# A nanobody against HypA

The target is the hydrogenase maturation factor HypA from a Lentisphaerota bacterium.

Target sequence: MHELAIATALAESLIEYMQKHNVKVSCAHVRVGLLSGIDPVALEFAWEPAVENFAGCGLENCKLKINQALLQHRCSECGKVFEFKNWQIECPECKKETLRRESGSEFVLESIEVEDV

Starting nanobody (numbered sequentially): QVQLQESGGGLEQPGGSLRLSCATSGVISGIAEIGWYRQAPGKQRELVATFIKLHGTFYADFVEGRFTISRDNAKNTVYLQMNGLRPEDTAVYYCHAKIFNLPRLRIEEYWGQGTQVTVSS

Co-folded model of the target and the binder:
Amino acid sequence: MHELAIATALAESLIEYMQKHNVKVSCAHVRVGLLSGIDPVALEFAWEPAVENFAGCGLENCKLKINQALLQHRCSECGKVFEFKNWQIECPECKKETLRRESGSEFVLESIEVEDV
Amino acid sequence: QVQLQESGGGLEQPGGSLRLSCATSGVISGIAEIGWYRQAPGKQRELVATFIKLHGTFYADFVEGRFTISRDNAKNTVYLQMNGLRPEDTAVYYCHAKIFNLPRLRIEEYWGQGTQVTVSS
């Protein structure tokens, strides 16, 4: 349900883009954070049903590619950025509990591939 | 427009209990994260407890099992049950949420106004 609503909103956005610019979108690249609350497998499965709600709008062959982003952390002592699969608190260089998580809730249409009609 | 409203703060004795509530209102497409932060005078705002969709609950180490976060999805309300209160728990407690805005294809952050919790020494 949740991922179907997300896929539907994405399809609506792409249709609006195609109509406004008179192009066909062949692929959409979405970046999704590990802590966004979005299941990338479920989102991928929701894509086809979502596109079917807009039959005839030109998305029938559009592929959805999902990039799951790692969690970015910044050390408050040295300022360096580290990426991990989970929350971390210890800086690998400083060996102090100085890491702060700066990402994880990404949900963004990162890029699209278009074709001339 | 989404709004978060805290309630349930007040004055307590050490060892006492309080239950904070955060009601969400407005058009909500979905909640990615919802929970509680606190800020004591002169200190940075810090996480207390949060729900993250698909990942469950997270508690700060200082909670030490004394606080419990819970949700009533039918009422769009999150609670923080605070037991074993200590003077160092004195702070303004803020409800915080990350909520999907599907028409804008974004996750947006929201903060409540805060509710004061004071634990006397």

All structures and binding outcomes here are computed predictions, not assay results.

## The three binding loops

What do R106M and I107P do in the binder's CDR3? The starting design has no reliable pose, so neither old residue has known contacts. The predicted effect is negative. The variant also lacks a reliable pose, leaving no contacts to explain why, and the starting design remains the incumbent, the best so far.

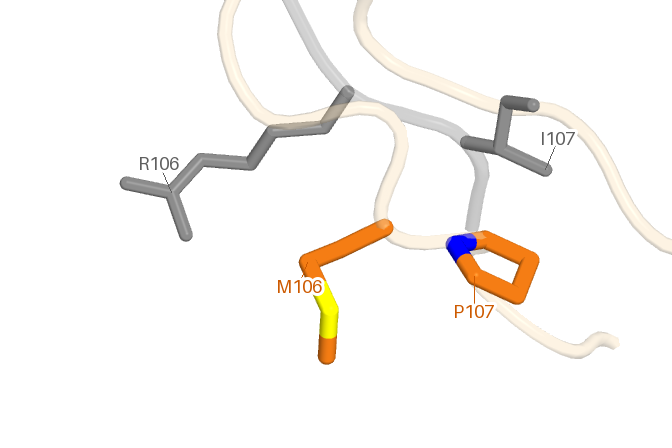
R106M and I107P, with the old binder overlaid on the new pose, in the close-up colours of gray for old side chains, orange for new and blue for target residues (none near enough here). These views use one predicted model apiece and draw its polar contacts as dashes; the text follows the consensus of the predictions, so the two can differ.

What about G30F in CDR1 with I107H in CDR3, again at positions without known contacts? Predicted affinity rises sharply, and this variant becomes the incumbent. Phe30 rests against the target's His2, Ile6, Gly37 and Ile38. His107 hydrogen-bonds to the backbone of target Ser36 and Ser105 and touches Ser36 and Glu106. A hydrophobic anchor and directional bonds probably define the pose, though their shares cannot be separated here.

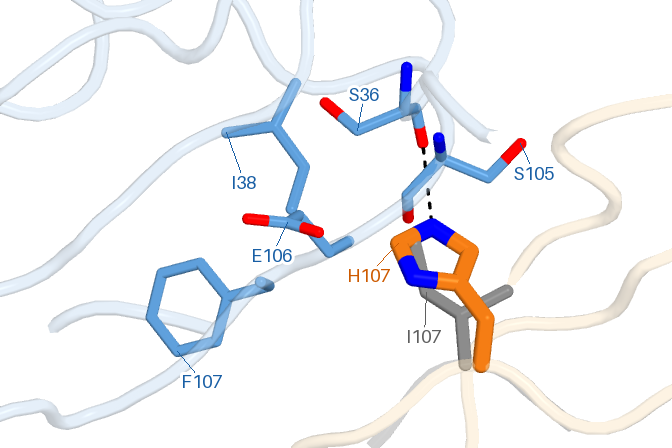
I107H beside target Ser36, Ile38, Ser105, Glu106 and Phe107.

How do I28T and L54R fare? The binder's Ile28 has no lasting target contact, while Leu54 in CDR2 touches target Gly37. The pair is predicted to be beneficial, and both swaps are kept. Thr28 still makes no lasting contact, but Arg54 retains Gly37 and adds a salt bridge to target Asp39. That charge pairing is the likelier cause, although neither swap is isolated.

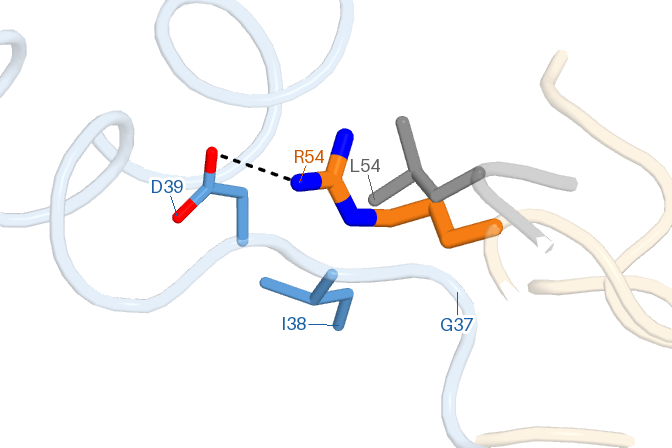
L54R beside target Gly37, Ile38 and Asp39.

What follows from E33L, given that the binder's Glu33 forms a salt bridge with target Arg101? The variant is predicted to bind more tightly and takes over as incumbent. Leu33 lies against target Trp87. Binder Thr50 also gains Trp87, Phe58 gains Ile89 and Ala32 gains Ser36, while Ile52 leaves Trp87 and His55 leaves Leu35. Hydrophobic packing around the tryptophan seems to outweigh the lost bridge.

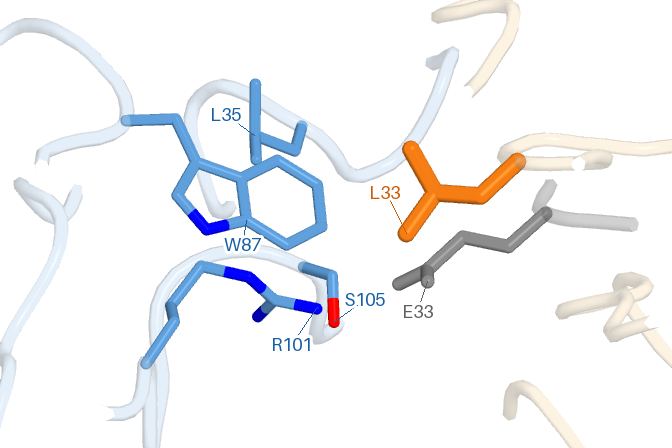
E33L beside target Leu35, Trp87, Arg101 and Ser105.

## The target's N-terminal helix and its neighbours

How does the binder respond to F30L with L105Y? Its Phe30 covers target His2, Ile6, Gly37 and Ile38, and its Leu105 contacts Ala9, Leu10 and Phe107. Predicted affinity falls steeply, so the incumbent stays. No dependable pose remains. Leucine may underfill one site and tyrosine may crowd the other, but the pair cannot distinguish these possibilities.

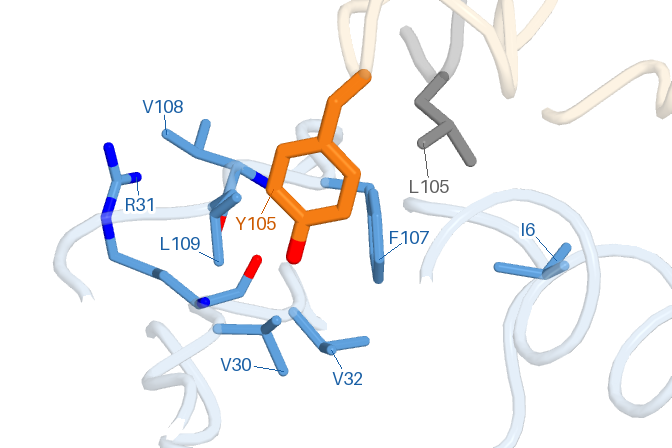
L105Y overlaid on the incumbent's pose, near target Ile6, Val30, Arg31, Val32, Phe107, Val108 and Leu109.

What happens with L102Y and L105N? Binder Leu102 sits on the target helix at Ala5, Ile6 and Ala9, with Leu105 alongside at Ala9, Leu10 and Phe107. The predicted effect is strongly negative, and both swaps are dropped. The model cannot place this binder reliably. A bulky ring, a polar amide or both may suit this nonpolar surface poorly.

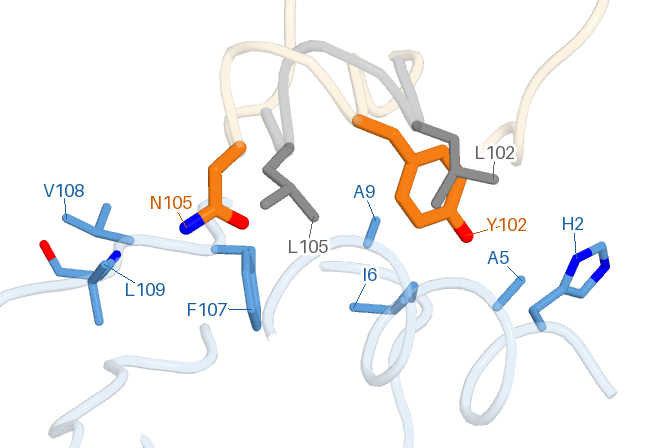
L102Y and L105N overlaid on the incumbent's pose, near target His2, Ala5, Ile6, Ala9, Phe107, Val108 and Leu109.

And F30L alone, replacing the ring that touches target His2, Ile6, Gly37 and Ile38? It is predicted to weaken binding and is set aside. Leu30 keeps the others but misses Ile6, binder Leu33 and Thr50 lose Trp87, and Leu102 loses Ala9. The larger ring probably helps seat the whole interface. This milder decline suggests that L105Y added harm in the earlier pair.

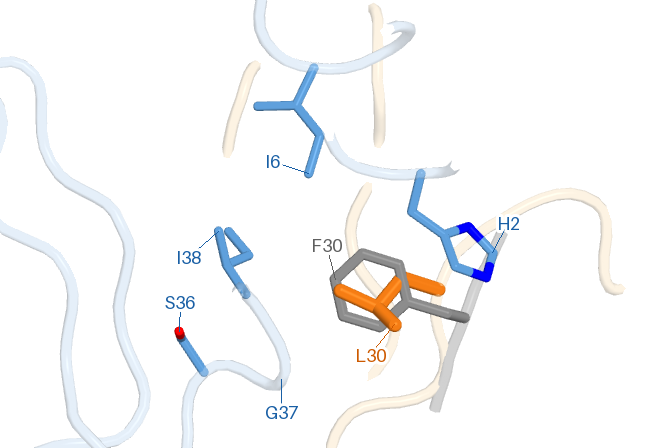
F30L beside target His2, Ile6, Ser36, Gly37 and Ile38.

## The target's loops around Ser36, Trp87 and Ser105

What comes of F58Y with H107I? Binder Phe58 contacts target Trp87 and Ile89. His107 bonds to the Ser36 and Ser105 backbone and touches Ser36, Glu106 and Phe107. The variant is predicted to bind much more weakly, leaving the incumbent in place. Its pose is unresolved. Lost hydrogen bonds are a plausible cause, while the tyrosine's part is unknown.

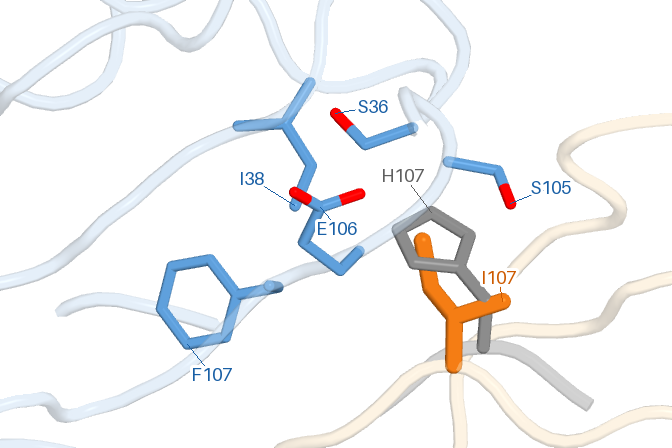
H107I, from the paired swap, near target Ser36, Ile38, Ser105, Glu106 and Phe107.

What does H107I do by itself, at the position bonded to the backbone of target Ser36 and Ser105? It is predicted to be strongly deleterious, so histidine stays. Ile107 still touches Ser36 and Glu106, but its side chain cannot hydrogen-bond. Binder Lys98 also loses its packing against Ser105, and new contacts from Ile52 to Trp87 and His55 to Leu35 do not compensate. The site appears to need polar bonding as well as bulk.

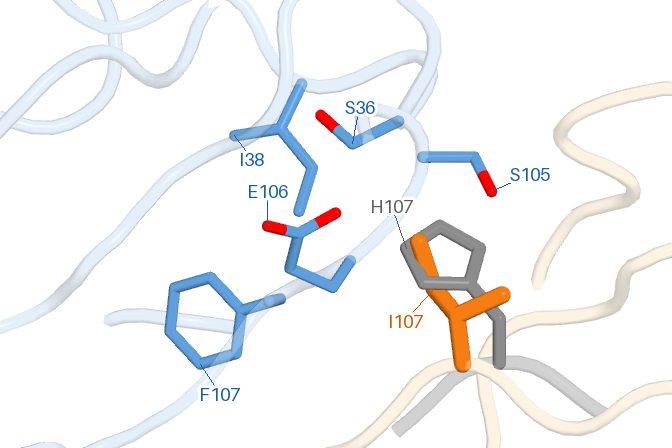
H107I alone, near target Ser36, Ile38, Ser105, Glu106 and Phe107.

How do L33Y and K53S turn out, when binder Leu33 touches target Trp87 and Lys53 touches Gly37? Predicted affinity falls a long way, and neither is kept. Tyr33 retains Trp87 and hydrogen-bonds to Arg101, while Ser53 only grazes Gly37. Binder Ile52 gains Trp87, and Arg54 trades its salt bridge with Asp39 for one with Glu3. Either swap could have shifted CDR2, and the added hydrogen bond evidently does not offset the cost.

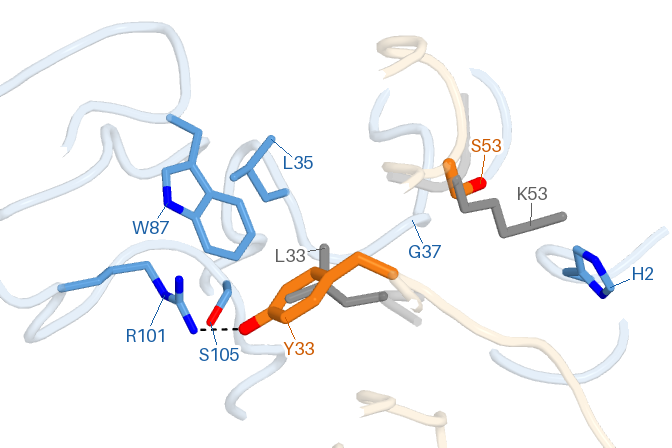
L33Y and K53S near target His2, Leu35, Gly37, Trp87, Arg101 and Ser105.

What is the effect of R54G, where the binder's arginine touches target Gly37 and pairs with Asp39? The variant is predicted to bind more weakly, and the incumbent holds. Gly54 makes no lasting target contact. Since arginine also outperformed leucine, albeit alongside I28T, the salt bridge is probably useful, though glycine may also loosen the loop.

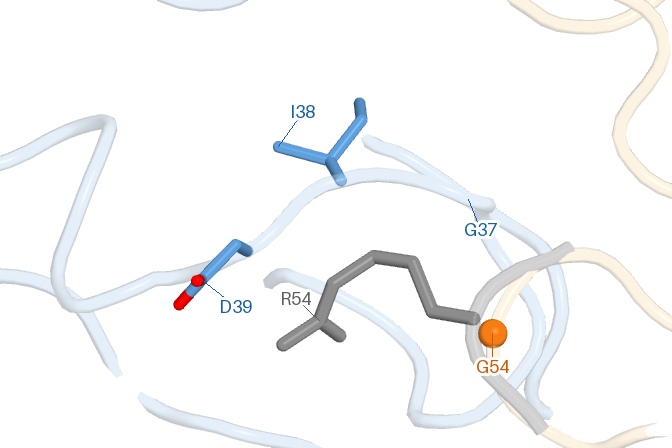
R54G beside target Gly37, Ile38 and Asp39.

What about A32S and K53L, where binder Ala32 meets target Ser36 and Lys53 meets Gly37? The predicted effect is negative, so both are discarded. Each new residue keeps its partner, so the direct contacts do not explain the result. Elsewhere, binder Leu33 loses Trp87, Lys98 loses its hydrogen bond to Ser105 and Arg54 loses packing against Asp39. Although Arg54 gains a bridge to Glu3 and His107 gains contact with Ser105, the overall fit may be poorer.

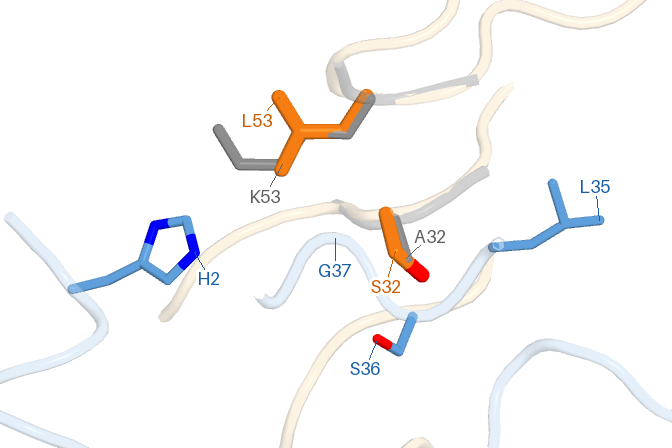
A32S and K53L near target His2, Leu35, Ser36 and Gly37.

## CDR3 and the edge of CDR2

How do F100V and L102V fare? Binder Phe100 contacts target Ile6, Ile38 and Phe107, and Leu102 contacts Ala5, Ile6 and Ala9. Together they are predicted to weaken binding greatly, and the incumbent is unchanged. No trustworthy pose emerges. Valine is hydrophobic but short, so one or both positions probably need more reach.

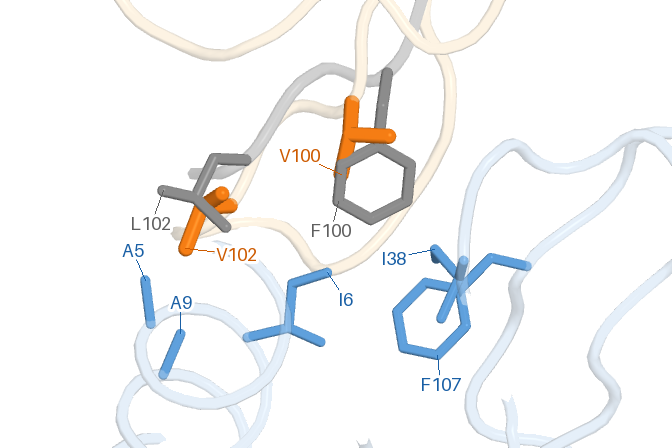
F100V and L102V near target Ala5, Ile6, Ala9, Ile38 and Phe107.

What does K98E do? The binder's Lys98 touches and hydrogen-bonds to target Ser105, and lies near the positively charged Arg101. Predicted affinity rises, making this variant the incumbent. Glu98 keeps a hydrogen bond to Ser105 and forms a salt bridge with Arg101, while binder Leu33 gains target Leu35. Turning repulsion into attraction is the likely reason.

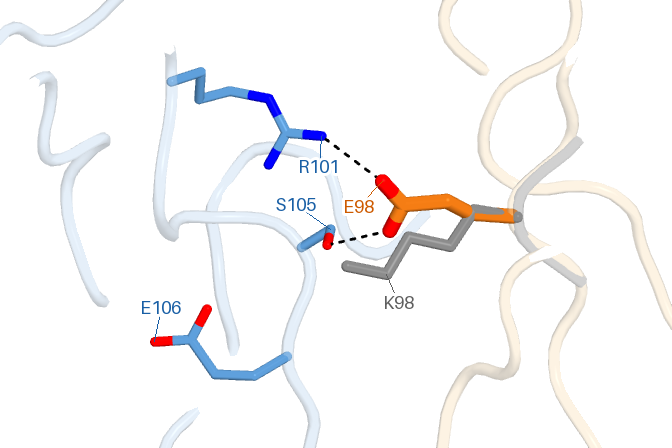
K98E beside target Arg101, Ser105 and Glu106.

What follows from L105G, at the binder leucine that covers target Ala9, Leu10 and Phe107? The swap is predicted to be highly deleterious and is not kept. Gly105 scarcely reaches Phe107, and binder His107 loses target Glu106. Removing the side chain probably uncovers the hydrophobic patch and lets CDR3 shift.

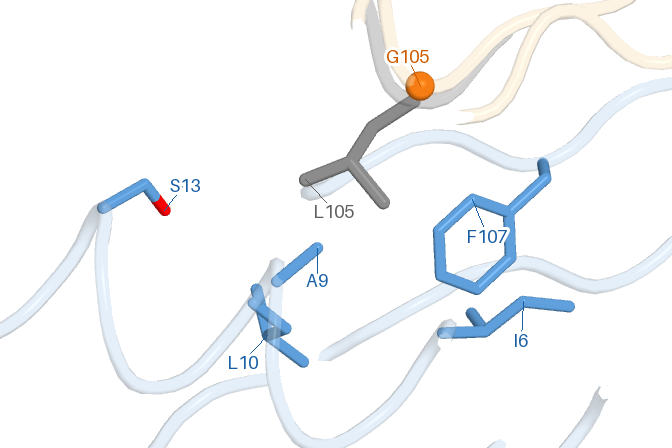
L105G beside target Ile6, Ala9, Leu10, Ser13 and Phe107.

How do H55Y and R106V compare with the incumbent? Binder His55 hydrogen-bonds to the backbone of target Leu34, while Arg106 just brushes Phe107. Predicted affinity falls, and both swaps are dropped. Tyr55 lies against Leu34 and Leu35 without the hydrogen bond, and Val106 has no lasting contact. Trading a backbone bond for packing may be the cost, but R106V could also contribute.

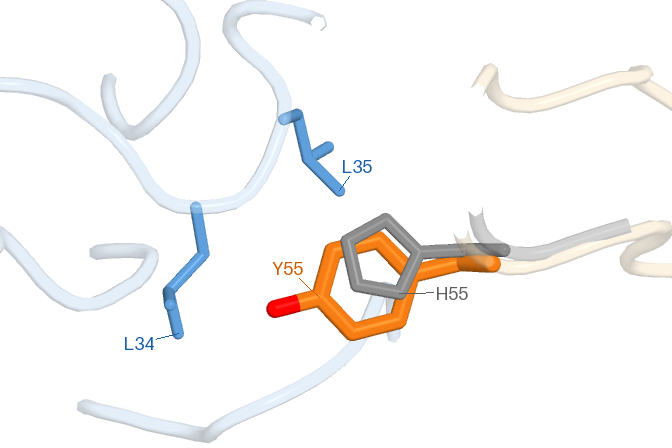
H55Y beside target Leu34 and Leu35.

## The whole interface

The best design carries I28T, G30F, E33L, L54R, K98E and I107H. It has a confidently modelled interface and is predicted to bind far more tightly than the start.

Final sequence: QVQLQESGGGLEQPGGSLRLSCATSGVTSFIALIGWYRQAPGKQRELVATFIKRHGTFYADFVEGRFTISRDNAKNTVYLQMNGLRPEDTAVYYCHAEIFNLPRLRHEEYWGQGTQVTVSS

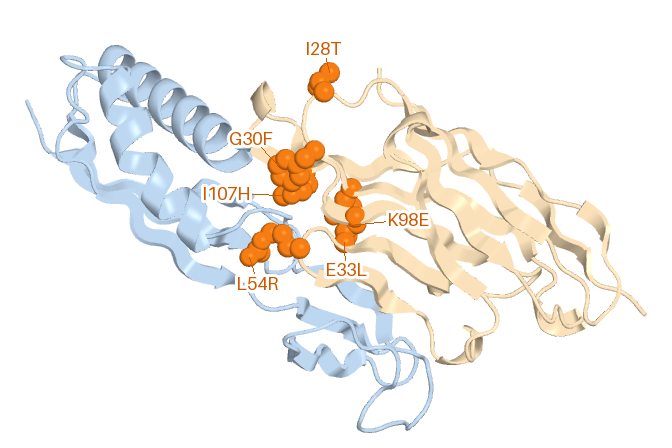
The final complex, with the target pale blue, the binder pale orange and side chains that differ from the start as orange spheres.

The predictions favor a hydrophobic core against the target's N-terminal helix, Ile38 and Phe107, supplied by binder Phe30, Phe100, Leu102 and Leu105. Single swaps support the ring at 30 and the leucine at 105, while positions 100 and 102 are tested only in pairs. A second nonpolar patch, around target Leu35, Trp87 and Ile89, favors leucine over glutamate at binder position 33, with Phe58 nearby.

Around these patches, the predictions favor matched polar partners: binder His107 for the backbone of target Ser36 and Ser105, Glu98 for Arg101, Arg54 for Asp39 and, less certainly, His55 for the Leu34 backbone. They argue against shrinking the core side chains, replacing His107 with a purely nonpolar residue or putting a positive charge beside target Arg101. Bulky or polar replacements for the CDR3 leucines also look unfavorable, though that evidence comes only from paired swaps.